The target was a DUF1801 domain-containing protein from Bacteroidota, possibly just one domain of it: MKKVYSIEEYIEINSHFSDALTTLRSLINSTELEETIKWSMPTYCLNGKNVLGLGAFKNHCCIWFHQGVF

The starting binder was an antibody Fv, with a heavy chain (HC) and a light chain (LC), each numbered sequentially: VH: EVQLVESGGGVVQPGRSLRLSCAASGFTFSNYGMHWVRQAPGKGLEWVAVIWVNGIQKYYADSVKGRFTISRDNSKSTLYLQMNNLRAEDTAVYYCARRSGTADEFPFPFSGGLEYWGQGTLVTVSS VL: QSVLTQPPSVSAAPGQKVTISCSGSSSNIGDYDVSWYQQLPGTAPKLLIYDNNKRPSGIPDRFSGSKSGTSATLGITGLQTGDEADYYCGTFDDDLFAKVFGGGTKLTVL

The predicted pose of the binder on its target:
Amino acid sequence: MKKVYSIEEYIEINSHFSDALTTLRSLINSTELEETIKWSMPTYCLNGKNVLGLGAFKNHCCIWFHQGVF
Amino acid sequence: EVQLVESGGGVVQPGRSLRLSCAASGFTFSNYGMHWVRQAPGKGLEWVAVIWVNGIQKYYADSVKGRFTISRDNSKSTLYLQMNNLRAEDTAVYYCARRSGTADEFPFPFSGGLEYWGQGTLVTVSS
Amino acid sequence: QSVLTQPPSVSAAPGQKVTISCSGSSSNIGDYDVSWYQQLPGTAPKLLIYDNNKRPSGIPDRFSGSKSGTSATLGITGLQTGDEADYYCGTFDDDLFAKVFGGGTKLTVL
């Protein structure tokens, strides 16, 4: 993973998905989840526990879950 | 102790199907991404598929896409590989492998190493 | 043929040092972490190195990993006859959106 230190930087280096990332960020920020960056990826936490992350790649834009069940 | 035990291998004709199972024990199965890796006789390792902890996010090597389906049953701590329309080039020992680290750490299915491996099950596709 | 290139074989005497290279591209080693595997004859692979340079518990420090640019290197010092095995590098490739392995390197300890 390329090292990034902010969500804005992450969106900038993944500009081919900037609309999708911005839309997802806006949707997630309407929740109680706390926005941060971990492992050079946008990471969303609740009460200090990781819940989900965003990943952008050459041809894929994904949400990954830190838990196997809802 | 972490254990992974594959089963379901055998000899089948081209065009037929097989289902492999991997029984997991010694760890909380539902916390880990799981992989299948194969090795043709006398050849190197080839990654086949990964399934994430949610059982929904699945990715395949191009060589098997559309023919193989990875799945898991977290309540039984079991990983599966359904192999349809088998070809001679699918002949290999099939290993199940557990990703290093839990999904609570880094949630990218392709990250980390493959830390624990089963002993493999042989699939032979022969006319 | 793999997108990760390893020499087919390397050899050295007991007690010596050997390195095994893994050459890739910006779509794989350049951006993503490398793991290394040892496969002793007739056995399943064993993880030696993950995240470029980290050893799992139980792997001695005479095994080391590094990467620079689009290439990775496994180093083995104090060679023992029990180190005779096949060695594979592995990583993620973003063009394939897949995990990939090198073709393997056979280490002979002479």
């Amino acid at each position: 993973m390329k090292k990034v230190y902010s969500i804005e930087e992450y969106i900038e280096i993944n500009s081919h998905f900037s609309d999708a990332l911005t839309t997802l960020r806006s949707l997630i920020n309407s929740t109680e989840l706390e926005e941060t960056i971990k492992w050079s990826m946008p990471t969303y936490c609740l009460n200090g526990k990781n819940v989900l992350g965003l990943g952008a790649f050459k041809n894929h834009c994904c949400i990954w879950f830190h838990q196997g069940v809802f | 102790e972490v254990q992974l035990v594959e089963s379901g291998g055998g000899v089948v004709q081209p065009g037929r199907s097989l289902r492999l199972s991997c029984a997991a024990s010694g760890f909380t199965f539902s916390n880990y991404g799981m992989h299948w890796v194969r090795q043709a006789p006398g050849k190197g390792l080839e990654w086949v598929a990964v399934i994430w902890v949610n059982g929904i996010q699945k990715y395949y090597a191009d060589s098997v896409k559309g023919r193989f389906t990875i799945s898991r049953d977290n309540s039984k701590s079991t990983l599966y590989l359904q192999m349809n329309n088998l070809r001679a080039e699918d002949t290999a020992v099939y290993y199940c492998a557990r990703r290093s680290g839990t999904a609570d750490e880094f949630p990218f299915p392709f990250s980390g190493g493959l830390e624990y491996w089963g002993q493999g099950t042989l699939v032979t596709v022969s006319s | 043929q793999s997108v990760l290139t390893q020499p087919p074989s390397v050899s050295a005497a007991p007690g010596q040092k050997v390195t095994i290279s893994c050459s890739g591209s910006s779509s794989n080693i350049g951006d993503y972490d490398v793991s290394w595997y040892q496969q002793l004859p007739g056995t399943a692979p064993k993880l030696l190195i993950y995240d470029n340079n980290k050893r799992p518990s139980g792997i001695p420090d005479r095994f080391s990993g590094s990467k620079s640019g689009t290439s990775a290197t496994l180093g083995i010092t104090g060679l023992q006859t029990g180190d005779e095995a096949d060695y594979y590098c592995g990583t993620f490739d973003d063009d394939l959106f897949a995990k990939v392995f090198g073709g393997g390197t056979k280490l002979t300890v002479l």

The site on the target combined strand residues, including M41, N50, I63, W64 and F65, with loop residues such as W39, F57, K58, H60, H66 and G68. At the start, HC CDR-H2 hydrogen-bonded to the target backbone at I63 and F65, while CDR-H3 lay against W39, M41, F57, W64 and H66. The LC mainly met target F57, K58 and H60. Every structure and binding outcome here is a prediction, with no experimental measurement behind it.

HC S30H + LC F97N gave a far worse predicted binder than the starting design. HC S30, in CDR-H1, had made no steady contact, whereas LC F97, in CDR-L3, had packed against target F57 and H60. The variant could not be placed on the target with confidence, so its contacts were unknown. Replacing an aromatic ring with a small polar amide was the likelier cause, although the pairing left that unproven.

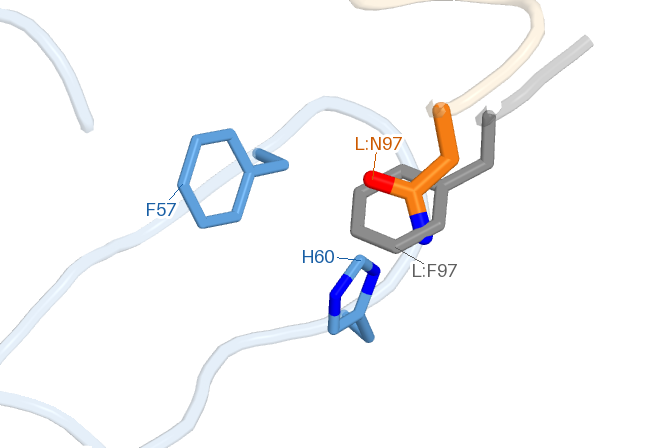
LC F97N is shown near target F57 and H60, with the old side chain in gray, the new one in orange and target residues in blue. Only one of the repeated predictions is pictured each time, with dashes for its possible hydrogen bonds; only those that persist from model to model count as bonds in the text.

Benchmarked against the starting design, HC D104L ranked lower for predicted binding. The backbone of this CDR-H3 aspartate had hydrogen-bonded to target N50 and H66. Leucine kept those bonds and added packing against H66 and Q67, but lost a separate backbone-to-backbone bond with H66. This polar patch seemed to value hydrogen-bond geometry over extra hydrophobic surface.

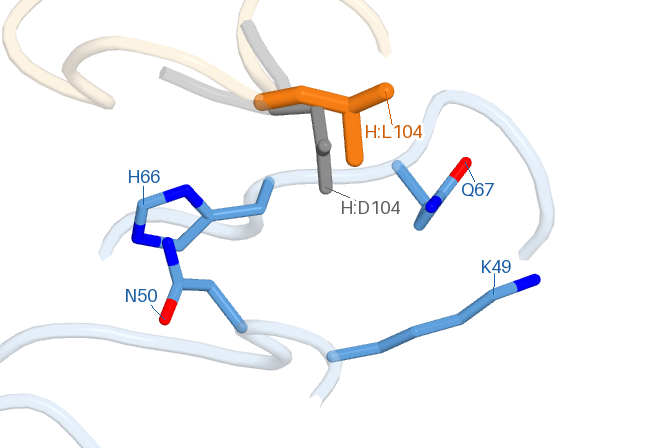
HC D104L is shown with target K49, N50, H66 and Q67.

Taken together, HC P107S + LC D94W may well bind far less tightly than the starting design, according to the prediction. HC P107, in CDR-H3, had rested against target W39, W64 and H66. LC D94, in CDR-L3, had packed against target F57 and K58 and hydrogen-bonded to the K58 backbone. No reliable pose emerged for the variant. Serine could have loosened a loop that proline held rigid, or tryptophan could have crowded the lysine, and this design could not separate the two.

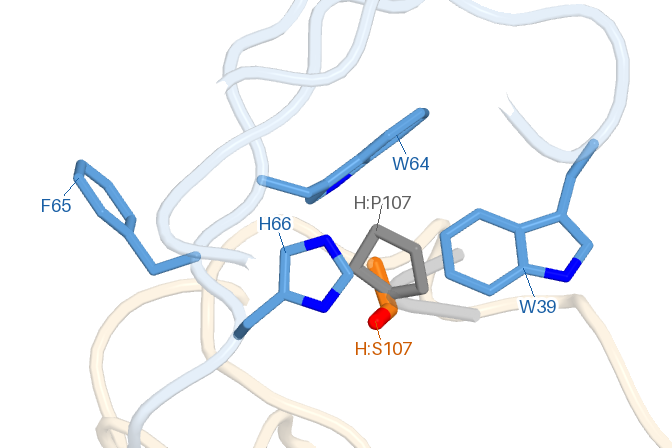
HC P107S is shown with target W39, W64, F65 and H66, with the variant laid onto the earlier design's pose.

For HC E105M, computed target affinity was lower than for the starting design. The CDR-H3 glutamate had only grazed target W39 and H66, and methionine made no lasting contact, although HC V53 now reached H66. The contacts did not explain the drop.

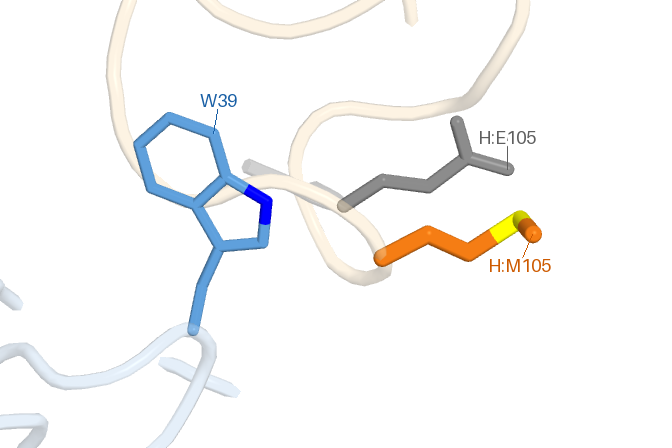
HC E105M is shown with target W39.

When binding was modelled for HC A103S, the change helped, and this became the best design so far. The CDR-H3 alanine had packed against target H66 and hydrogen-bonded to it through its own backbone. Serine kept both interactions and added a hydrogen bond to the H66 backbone. Next door, the HC D104 side chain gained a hydrogen bond and packing with target N50, while HC F106 lost its packing against W39. A hydroxyl probably suited this spot because it could reach a polar partner while adding very little bulk.

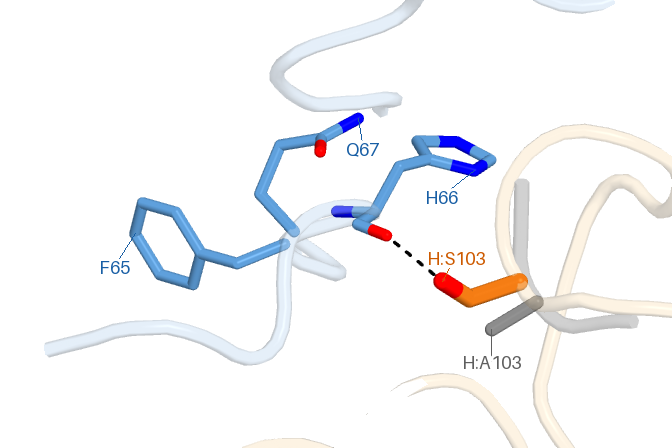
HC A103S is shown with target F65, H66 and Q67.

With LC F97W swapped into the A103S design, the binder ended up weaker in the prediction. Tryptophan kept the phenylalanine's packing against target F57 and H60 and also reached W64. However, HC Y59 lost its hydrogen bond to W64, though it now packed there, and HC D104 lost hydrogen bonds to target N50. The larger ring may have shifted the fit enough to spoil polar contacts elsewhere.

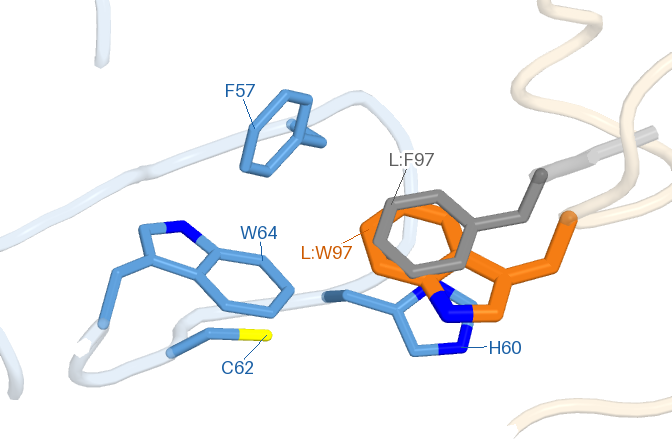
LC F97W is shown with target F57, H60, C62 and W64.

HC Q57S made a far worse predicted binder than the best design so far. This CDR-H2 glutamine had hydrogen-bonded to the backbone of target I63 and packed against W64, and serine did neither. Nearby binder residues found new contacts with target F65 and H66, but HC S103 lost its packing and side-chain bond with H66. Glutamine's length was probably what let a polar group reach the target strand.

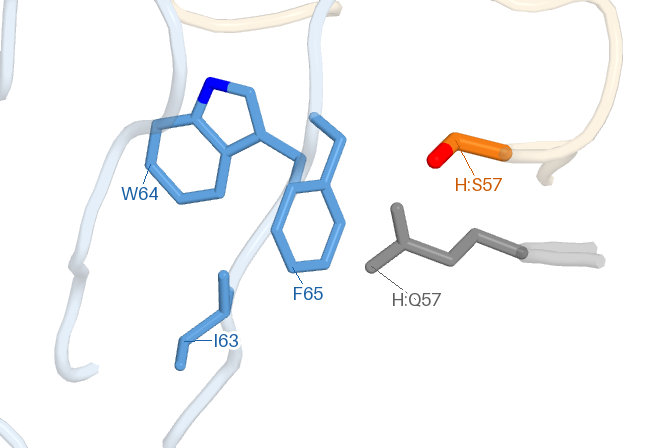
HC Q57S is shown with target I63, W64 and F65.

Set against the best design so far, LC F97L ranked far lower for computed binding. Leucine still touched target H60 but no longer packed against F57, and new contacts from HC F108 and LC D95 did not compensate. Along with the tryptophan and asparagine designs, this suggested that the position needed a flat ring of about phenylalanine's size, and that hydrophobicity alone was not enough.

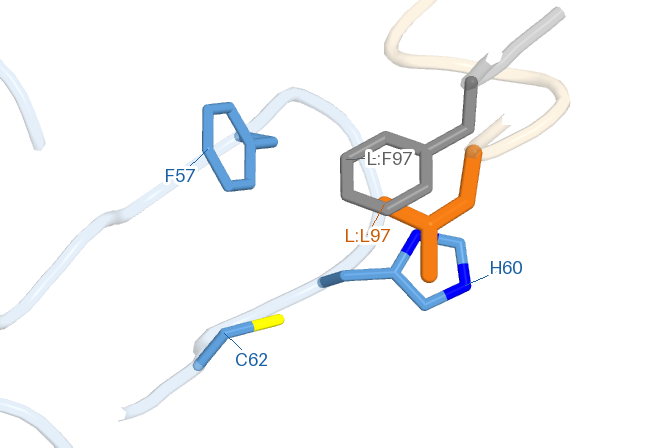
LC F97L is shown with target F57, H60 and C62.

Taken alone, LC F92L was expected to bind less tightly than the best design so far. This CDR-L3 position packed against target F57 with either side chain. The differences lay elsewhere: HC S103 lost its packing and side-chain bond with target H66, and HC V53 left G68, despite some new contacts with W39, M41 and F65. Leucine may have seated F57 differently and so moved the HC, but the local contacts gave no direct explanation.

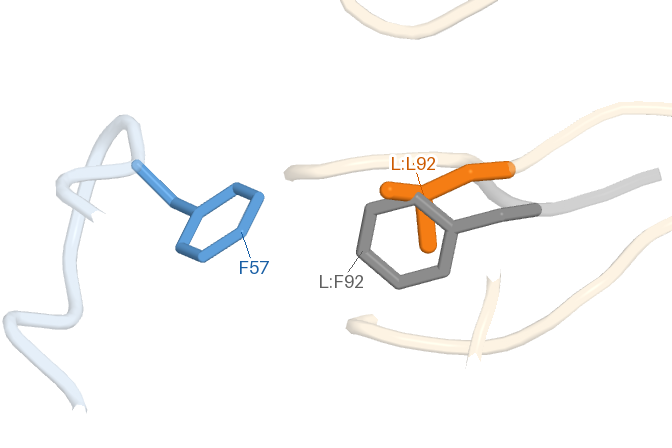
LC F92L is shown with target F57.

The HC S30D + HC P107Y variant had lower predicted affinity than the best design so far. HC S30 had brushed target G68, and aspartate made no steady contact. HC P107 had packed against target W39, whereas tyrosine only skimmed W39 and H66. HC S103 also lost its hydrogen bonds with H66. As with the earlier serine, losing proline could have altered the shape of CDR-H3, but again a second change clouded the cause.

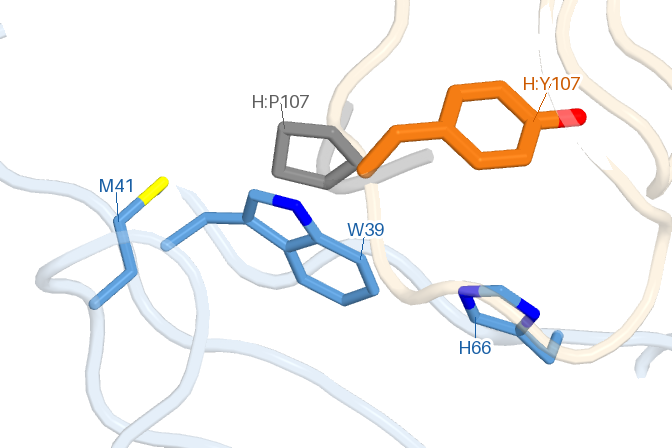
HC P107Y is shown with target W39, M41 and H66.

Binding was computed for HC F108N + LC Y32F, and the pair helped, so it joined A103S in the best design so far. HC F108, in CDR-H3, had packed against target F57 and W64, and asparagine kept only W64. LC Y32, in CDR-L1, had packed against target M1 and F57, and phenylalanine kept only F57. LC D31 also lost its backbone bond with M1. A list of losses hardly explained a gain. Less crowding around F57 was one possibility, and neither change could be credited individually.

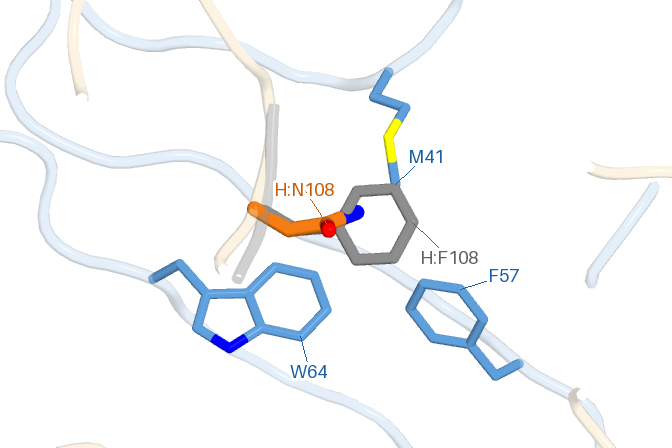
HC F108N is shown with target M41, F57 and W64.

Swapping in HC V53A left predicted binding about the same as in the best design so far, and the change was not kept. The CDR-H2 valine had packed against target G68, a contact alanine lacked. HC N54 gained a hydrogen bond to the backbone of target F65, while HC S103 stopped packing against H66. Either the G68 contact was worth little or the new bond made up for it.

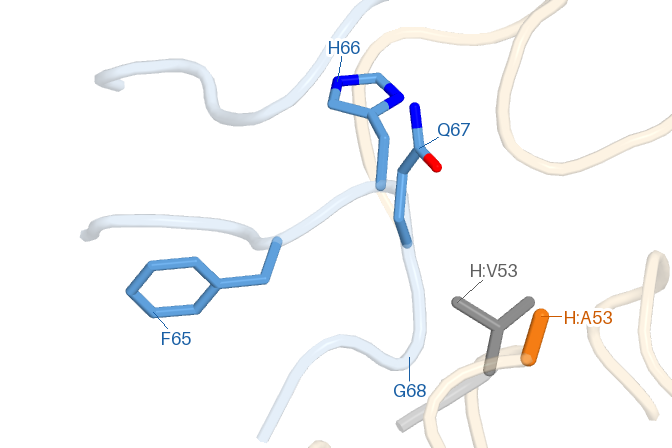
HC V53A is shown with target F65, H66, Q67 and G68.

HC S30G brought essentially no change in modelled binding, and serine stayed. Both residues made only glancing contact with target G68. The serine side chain thus appeared dispensable. That pointed toward the partner changes in the earlier S30H and S30D designs, without ruling out a cost from a bulky or charged residue here.

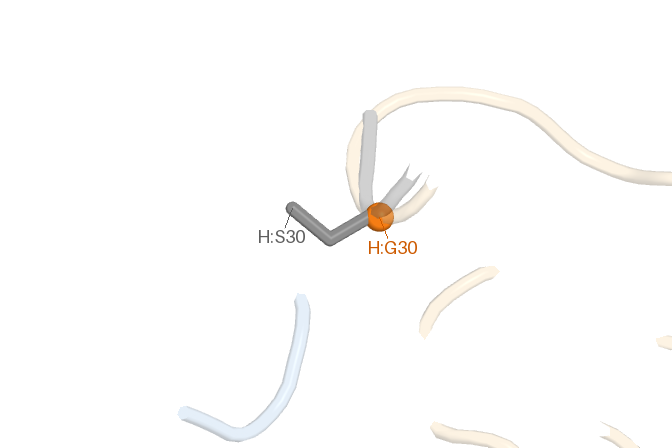
HC S30G is shown with no target residue close enough to be drawn.

Compared with the best design so far, HC F110L ranked far lower for predicted binding. The CDR-H3 phenylalanine had only lightly touched target W64, and leucine made no steady contact. Yet the effects spread: HC Q57 lost its packing against W64 and its bond to the F65 backbone, and HC Y59 lost its bond to W64. HC F106 and P107 gained packing without rescuing the design. F110 probably supported the arrangement of the binder around W64, a role its direct contacts would not reveal.

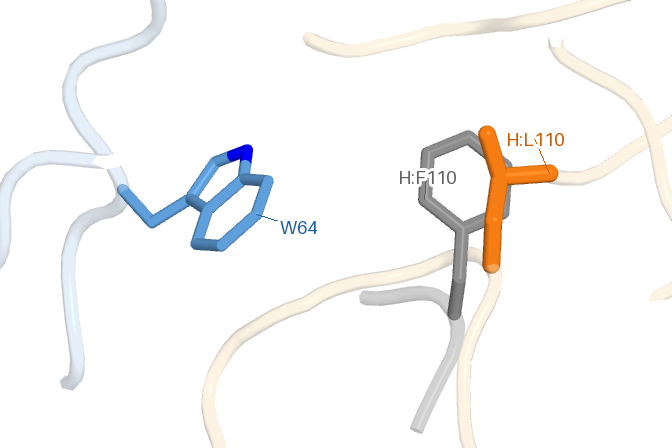
HC F110L is shown with target W64.

In combination, HC S103A + HC N108R may well bind far less tightly than the best design so far, as modelled. Alanine kept its backbone bond to target H66 but gave up serine's side-chain bond and packing. Arginine extended asparagine's W64 contact to target M1 and M41, while HC Y59 lost its bond to W64 and HC D104 lost bonds to N50. Undoing the helpful serine likely explained part of the fall, and the long, charged arginine may have added to it.

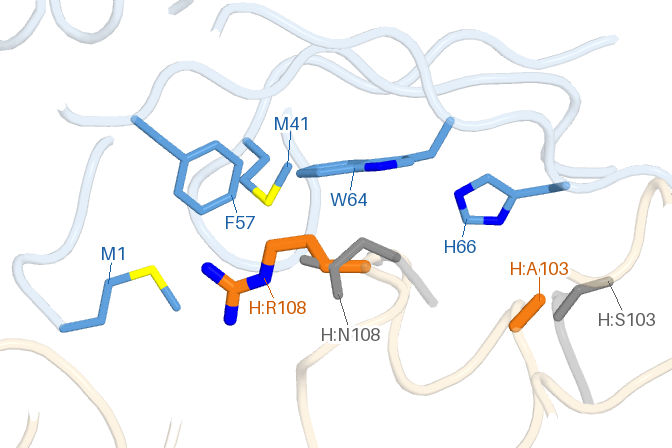
HC N108R and HC S103A are shown with target M1, M41, F57, W64 and H66.

The best design overall carried HC A103S + HC F108N + LC Y32F and was predicted to bind better than the start, with moderate confidence in its interface: VH: EVQLVESGGGVVQPGRSLRLSCAASGFTFSNYGMHWVRQAPGKGLEWVAVIWVNGIQKYYADSVKGRFTISRDNSKSTLYLQMNNLRAEDTAVYYCARRSGTSDEFPNPFSGGLEYWGQGTLVTVSS VL: QSVLTQPPSVSAAPGQKVTISCSGSSSNIGDFDVSWYQQLPGTAPKLLIYDNNKRPSGIPDRFSGSKSGTSATLGITGLQTGDEADYYCGTFDDDLFAKVFGGGTKLTVL

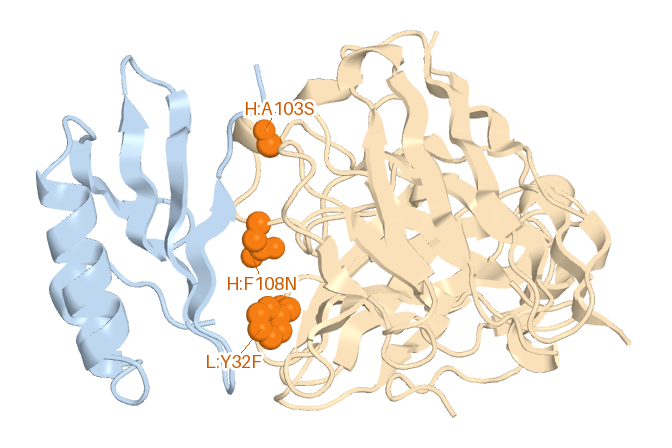
The whole final complex is shown with the target in pale blue, the binder in pale orange and side chains that differ from the start as orange spheres.

For this target, the predictions favored aromatic packing on one side of the site and well-placed hydrogen bonds on the other. Around target F57 and H60, they favored phenylalanine at LC 92 and especially LC 97. Along the target strand from I63 to F65, they favored a long polar glutamine at HC 57, apparently supported by phenylalanine at HC 110. At target H66 and N50, they favored a small hydroxyl at HC 103 and aspartate at HC 104, with glutamate retained at HC 105.

Evidence was less direct for HC P107 against target W39, for LC D94 beside K58, and for HC N108 with LC F32, all tested only in pairs. HC W52, Y59 and P109 and the salt bridge from LC D95 to target K58 belonged to the final interface but were never varied. HC 30 and 53 tolerated smaller residues. The predictions argued against replacing the key rings with leucine, shortening HC Q57, or adding hydrophobic bulk that gained contacts at the expense of hydrogen bonds to target N50, W64 and H66.